The starting design was a 125-residue nanobody modelled against a methylated-DNA--protein-cysteine methyltransferase from Alphaproteobacteria. All structures and binding outcomes here were predicted computationally, and none was measured in an assay.

Target sequence: MPDVISVETPIGLLFARGSDAITHLGWTKKVKSSPNALLREAQRQIEAYFQGELKRFDLPLLPQGTSFQCQIWQHLKSIPYGNTVSYGALGATLSTSARAIGGACGANPIPLLIPCHRIVGQDGHLTGYSGGNGLQTKKQLLLLEKRYLNNSRSAPTQ

Starting nanobody: DVQLVESGGGSVQAGGSLRLSCAASGKTFNIKVMGWFRQAPGKEREGVAAGLVLFPNTYYADSVKGRFTVSLDNAENTVYLQMNSLKPEDTALYYCAAKNSYFGSYLRPEYYDYWGQGTQVTVSS

Residues are numbered sequentially along each chain, not by an antibody scheme. The nanobody used all three CDR loops. In CDR1, Phe29 lay against the target's Arg147, Tyr148 and Asn151, while Lys32 reached Gln51 and Tyr148. In CDR2, Leu52, Leu54, Phe55, Pro56 and Asn57 spanned the target's Pro10 loop and the helix bearing Gln140, Leu144 and Arg147. In CDR3, Asn100, Tyr102 and Phe103 met the target helix carrying Glu47, Phe50 and Gln51. This design was the first running best, and every edit below was made to the nanobody.

## Round 1: L52G and N57Q

Both edits fell in CDR2, where Leu52 rested on the target's Pro10 and Asn57 hydrogen-bonded to its backbone. Predicted binding went down sharply, and the pair was discarded. The variant could not be placed reliably on the target. Glycine removes a nonpolar side chain and glutamine shifts the amide outward, so either could have been responsible.

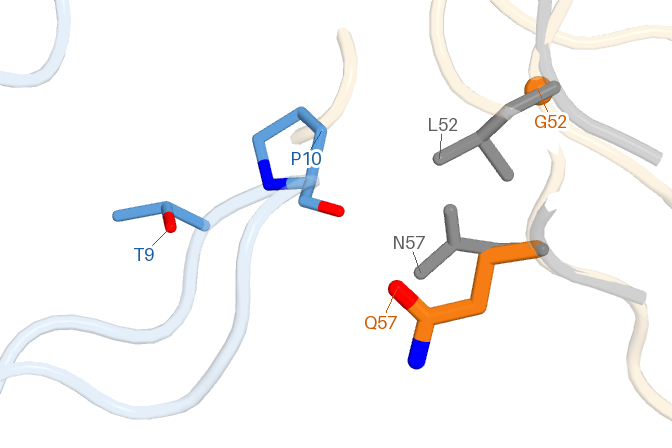
L52G and N57Q overlaid on the earlier pose near Thr9 and Pro10, with old side chains gray, new ones orange and target residues blue. Throughout, dashed lines are the polar contacts of just the one model drawn; a bond that most other predictions lack is treated as absent in the text.

## Round 2: T28N

Thr28, in CDR1, only grazed the target's Arg147. Judged against the running best, the T28N variant's predicted hold was looser. Asn28 made no lasting contact, and the nanobody's Phe29 lost its grip on Arg147, as did Pro56 on Gln140. The branched threonine may have helped set the loop's shape, and it was retained.

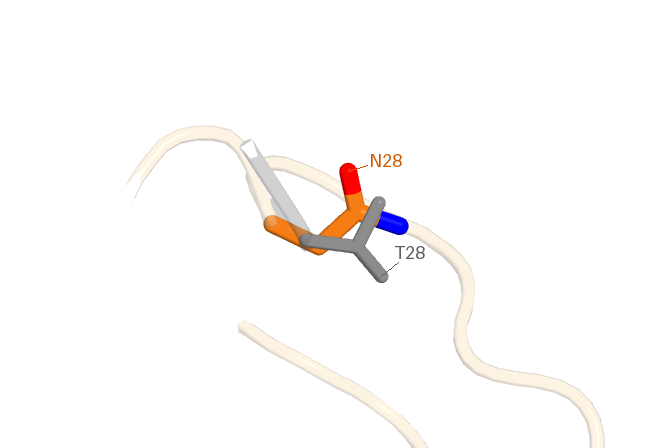
T28N, with no target residue near enough to draw.

## Round 3: F55Y

Phe55, in CDR2, nestled among the target's Pro10, Ile11, Phe50 and Gln140. With F55Y introduced, the computed verdict was severe impairment, and the edit was dropped. No dependable binding position emerged. Tyrosine adds only a hydroxyl, which suggests that this largely nonpolar pocket lacked room or a partner for it.

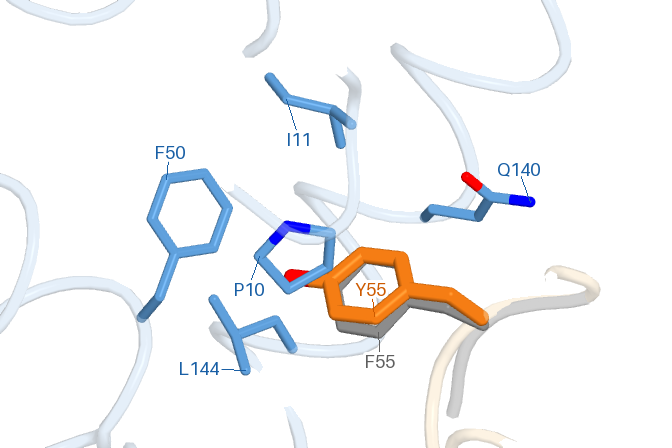
F55Y overlaid on the earlier pose among Pro10, Ile11, Phe50, Gln140 and Leu144.

## Round 4: F55T

F55T put a small polar residue in place of the same ring, which bridged the target's Pro10 loop and two helices. Modelled binding dropped steeply, so Phe55 stayed. The complex was again too uncertain to interpret. Threonine would leave much of the pocket empty, and together with tyrosine it pointed to a need for a closely fitting hydrophobic side chain.

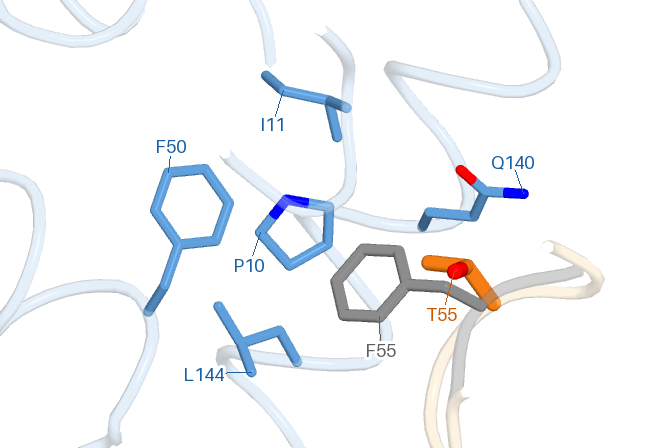
F55T overlaid on the earlier pose among Pro10, Ile11, Phe50, Gln140 and Leu144.

## Round 5: F103K

Phe103, in CDR3, covered the target's Glu47, Phe50 and Gln51. Predicted binding stayed about level, and the running best was unchanged. Lys103 formed a salt bridge with Glu47 but left Phe50 and Gln51, and the nanobody's Asn100 and Tyr102 lost their backbone hydrogen bonds to Gln51. The charge pair may have roughly offset those losses.

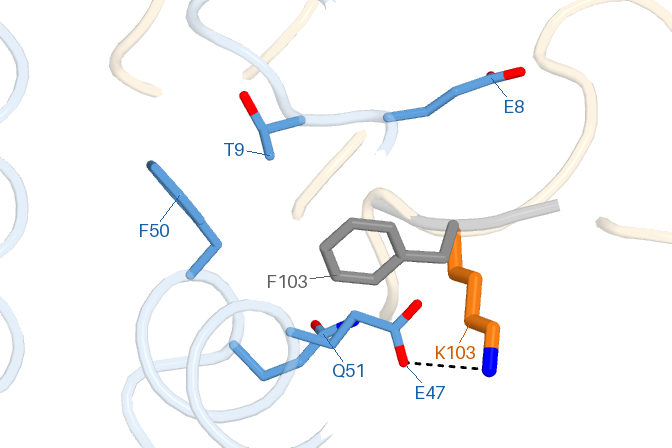
F103K beside the target's Glu47, Phe50 and Gln51.

## Round 6: Y102W and F103N

In CDR3, Tyr102 leaned on the target's Pro10 and Phe50 and bonded to Gln51 through its backbone, while Phe103 lay along Glu47, Phe50 and Gln51. This variant's computed hold was far looser than the running best's, and it was set aside. Its placement was unreliable. Tryptophan may have crowded the site, or asparagine may have covered too little of the helix.

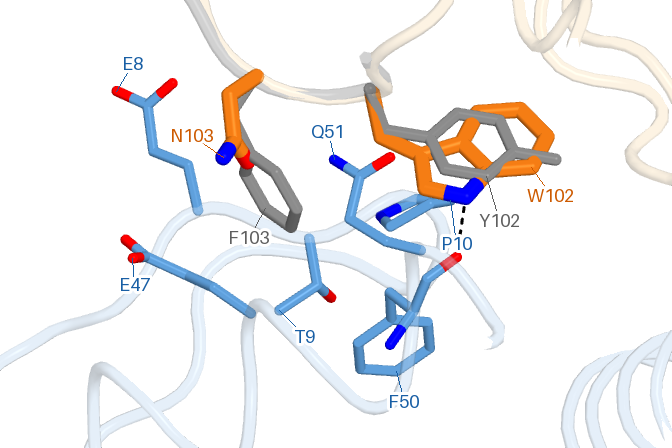
Y102W and F103N near the target's Pro10, Glu47, Phe50 and Gln51.

## Round 7: L54F

Leu54, in CDR2, sat against the target's Leu144 and Arg147. The prediction for L54F was impairment, so leucine remained. Phe54 kept the contact with Arg147 but not Leu144, and the nanobody's Pro56 slipped off Gln140. The larger, flat ring probably fitted this helix face less closely than branched leucine.

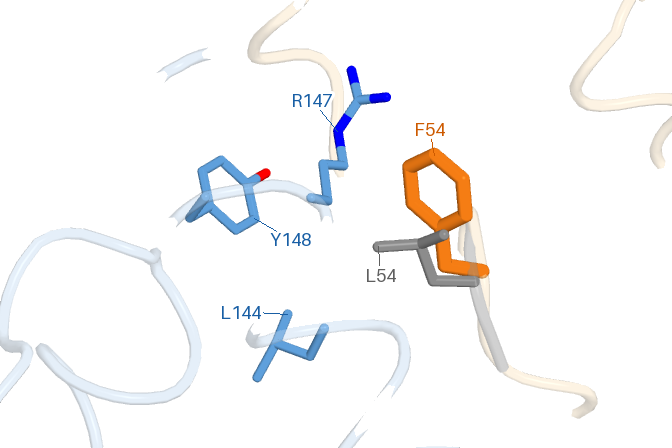
L54F beside the target's Leu144, Arg147 and Tyr148.

## Round 8: L52M

L52M changed the CDR2 leucine that rested on the target's Pro10. Binding held about steady in the model, and the edit was not adopted. Met52 made the same contact, suggesting that either medium-sized nonpolar side chain could cover the proline ring.

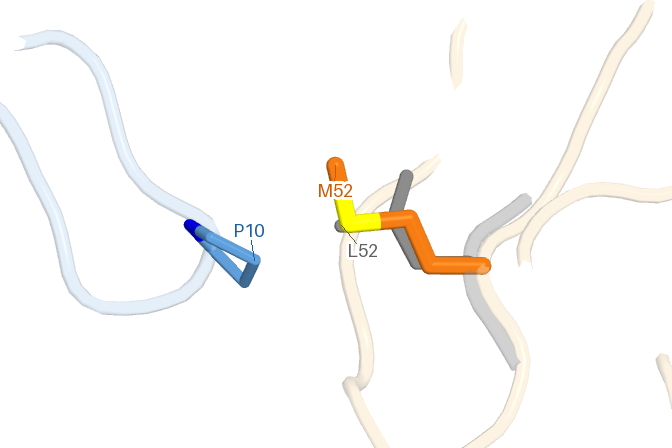
L52M beside the target's Pro10.

## Round 9: F29L

Phe29, in CDR1, touched the target's Arg147, Tyr148 and Asn151, with a backbone hydrogen bond to Arg147. Predicted binding went up, and the F29L variant became the running best.

Leu29 gave up Asn151 but still lay against Arg147 and Tyr148. Its backbone now bonded to Tyr148, while the backbone of neighboring Thr28 took over the bond to Arg147. The smaller side chain probably let the loop settle more favorably against the helix.

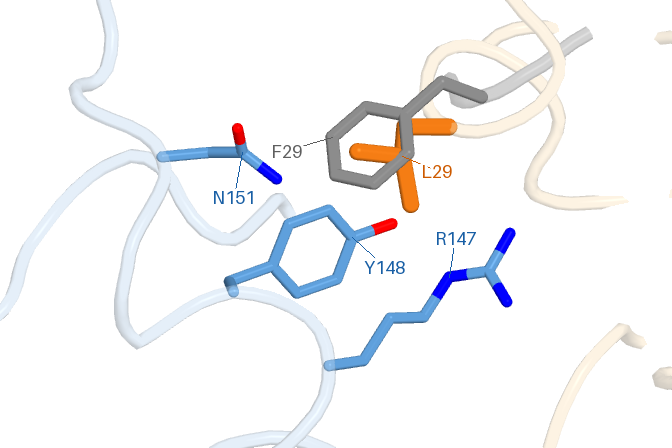
F29L beside the target's Arg147, Tyr148 and Asn151.

## Round 10: I31D and P56A

Ile31 in CDR1 just brushed the target's Arg147, and Pro56 in CDR2 now only skimmed Gln140. Against the new running best, the predicted hold was much looser, and neither edit was kept. No trustworthy complex was obtained. Such light contacts did not explain the loss, though replacing a hydrophobic residue with a charge, or removing a rigid proline, could have disturbed a loop.

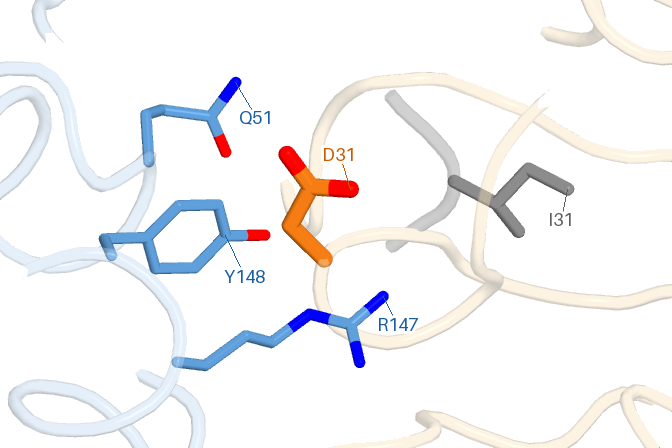
I31D overlaid on the earlier pose near Gln51, Arg147 and Tyr148.

## Round 11: N100M and F103M

In CDR3, Asn100 made a backbone hydrogen bond to the target's Gln51, and Phe103 covered Glu47, Phe50 and Gln51. With both methionines introduced, the computed verdict was heavy impairment, and the pair was rejected.

Met100 hardly reached Gln51, and Met103 retained only Glu47. The nanobody gained hydrogen bonds from Ser101 to Gln51 and from the Leu29 backbone to Arg147, plus contact between Phe55 and Leu144. These apparently did not make up for the losses around Phe50 and Gln51, though neither edit could be singled out.

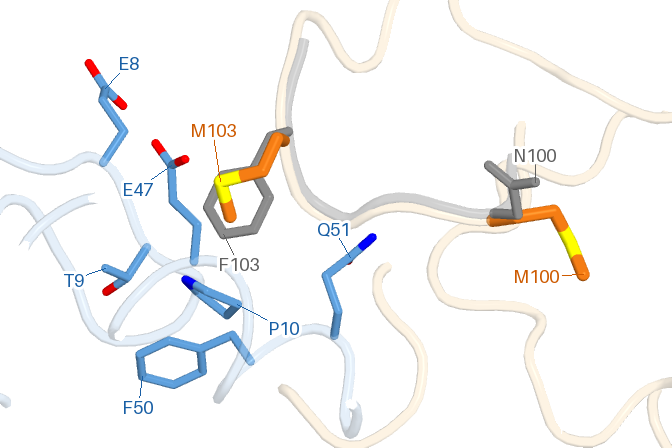
N100M and F103M near the target's Pro10, Glu47, Phe50 and Gln51.

## Round 12: F55Y and N57S

These CDR2 edits replaced Phe55, in the pocket lined by the target's Pro10, Ile11, Phe50 and Gln140, and Asn57, which bonded to the Pro10 backbone. Modelled binding fell steeply, leaving the running best unchanged. The variant found no convincing position. F55Y alone had done as much in round 3, so the effect of the serine remained unknown.

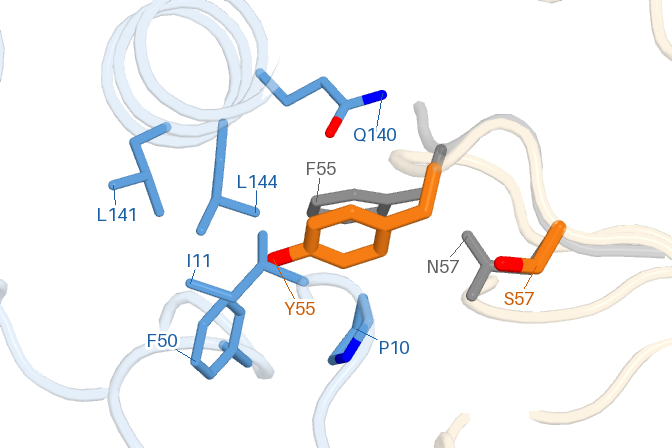
F55Y and N57S overlaid on the earlier pose near Pro10, Ile11, Phe50, Gln140 and Leu144.

## Round 13: Y111E

Tyr111, in CDR3, had no persistent contact with the target. Predicted binding went down with Y111E, and the variant was passed over. Glu111 also stayed clear of the target, yet the nanobody's Asn57 lost its hydrogen bond to the Pro10 backbone. Any effect was presumably indirect, through the arrangement of the loops.

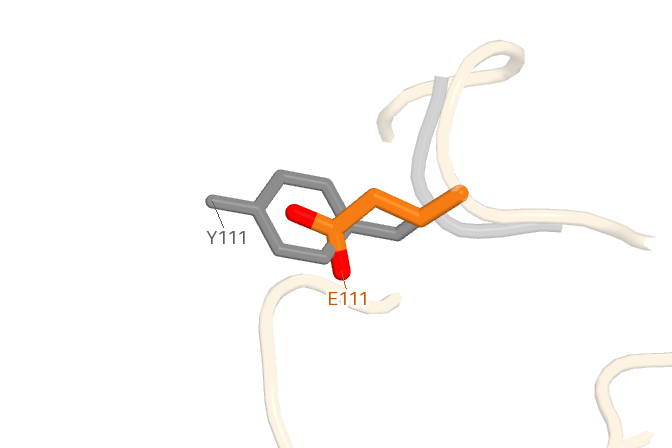
Y111E, with no target residue near enough to draw.

## Round 14: Y106K

Tyr106 was another CDR3 residue without a regular partner on the target. Compared with the running best, the Y106K variant's computed hold was looser, so tyrosine stayed. Lys106 found no partner either, and the nanobody's Leu29 no longer rested on Tyr148. The aromatic ring may have supported the binding loops from within the nanobody.

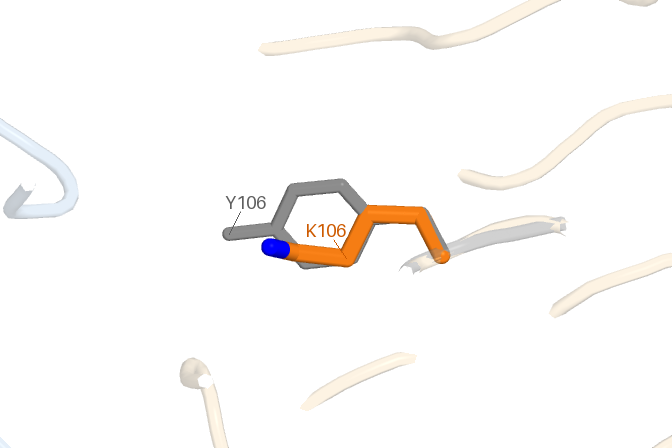
Y106K, with no target residue near enough to draw.

## Round 15: D113N

Asp113, late in CDR3, likewise stood apart from the target. The predicted verdict for D113N was improvement, and the edit joined F29L in the running best. Asn113 formed no stable target contact, so the interface offered no explanation. Removing a negative charge while keeping the side chain's size may have suited the loop.

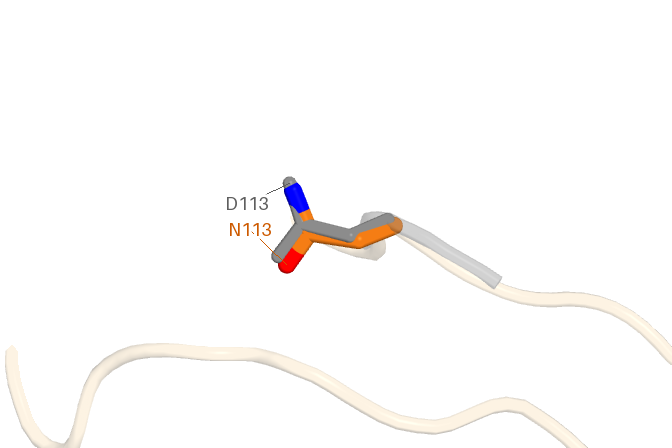
D113N, with no target residue near enough to draw.

## Round 16: F103R

F103R replaced the CDR3 ring lying across the target's Glu47, Phe50 and Gln51. Binding dropped sharply in the model, and Phe103 was retained.

Like lysine earlier, Arg103 formed a salt bridge with Glu47 while the backbone bonds from Asn100 and Tyr102 to Gln51 disappeared. The nanobody's Lys32 and Ser101 gained hydrogen bonds to Gln51. The contacts did not explain why arginine fared so much worse than lysine; its bulkier tip or the intervening edits may have mattered.

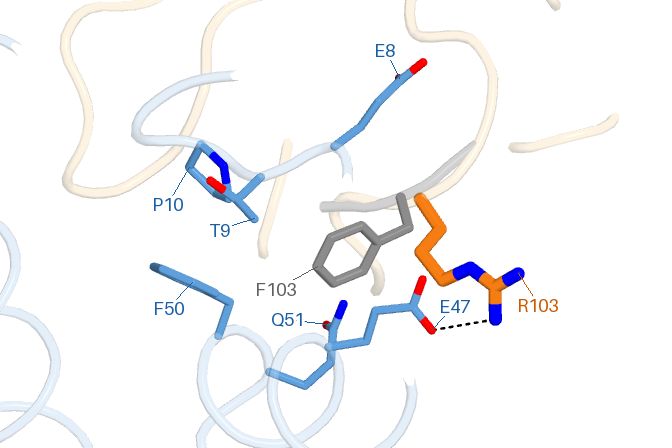
F103R beside the target's Glu47, Phe50 and Gln51.

## Round 17: Y102F and Y111E

In CDR3, Tyr102 leaned on the target's Pro10 and Phe50 and made a backbone bond to Gln51, whereas Tyr111 lay away from the interface. Predicted binding went up, and both edits entered the running best.

Phe102 preserved the tyrosine's contacts, and Glu111 remained off the target. Losing the hydroxyl may have suited the nonpolar patch at Pro10 and Phe50. However, Y102F was never tested alone, and the earlier setback with Y111E came before D113N was present, so the credit could not be assigned.

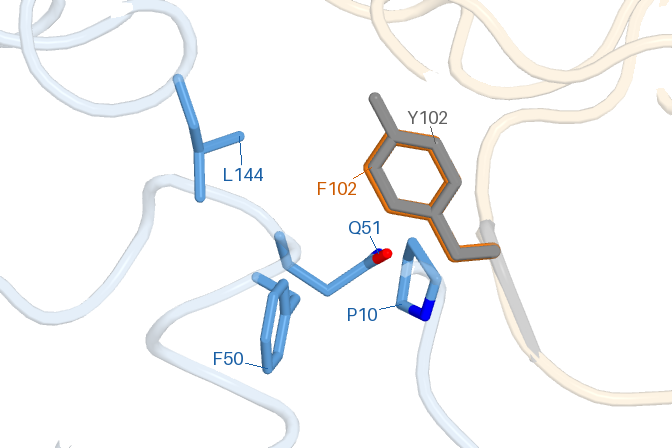
Y102F beside the target's Pro10, Phe50, Gln51 and Leu144.

## What the target wants

The best design overall carried F29L, Y102F, Y111E and D113N. It was predicted to bind far better than the starting nanobody, with a confidently modelled interface.

Final nanobody: DVQLVESGGGSVQAGGSLRLSCAASGKTLNIKVMGWFRQAPGKEREGVAAGLVLFPNTYYADSVKGRFTVSLDNAENTVYLQMNSLKPEDTALYYCAAKNSFFGSYLRPEEYNYWGQGTQVTVSS

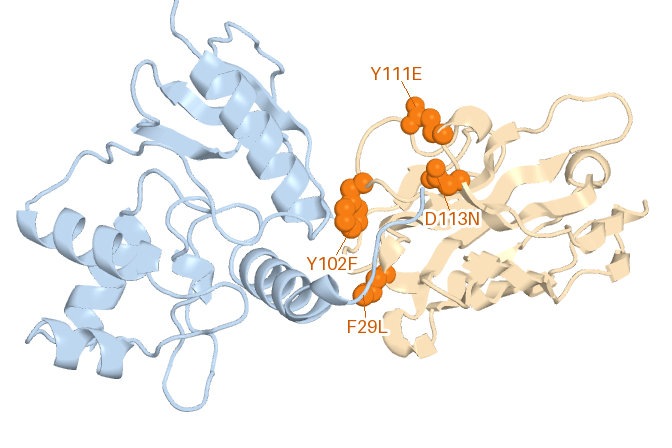
The final complex, with the target pale blue, the nanobody pale orange and side chains that differ from the start as orange spheres.

The predictions favored hydrophobic cover for the patch around the target's Pro10 and Phe50. Nanobody position 55 needed phenylalanine, which finally touched Pro10, Ile11, Phe50, Gln140 and Leu144. Phe102 shared Pro10 and Phe50, Phe103 extended the cover to Glu47 and Gln51, and either leucine or methionine served at 52. Along the target's Leu144, Arg147 and Tyr148, leucine was preferred to phenylalanine at nanobody positions 29 and 54, with Lys32 resting against Gln51 and Tyr148.

Hydrogen bonds involving backbone atoms framed this core. The nanobody's Thr28 and Leu29 bonded to Arg147 and Tyr148, Asn100 and Phe102 to Gln51, and the Asn57 side chain to the Pro10 backbone.

The predictions argued against tyrosine or threonine at 55, and against trading the ring at 103 for a salt bridge to Glu47, which at best broke even. They also favored keeping Thr28 and Tyr106, and checking any edit away from the interface, since such changes moved computed binding in both directions.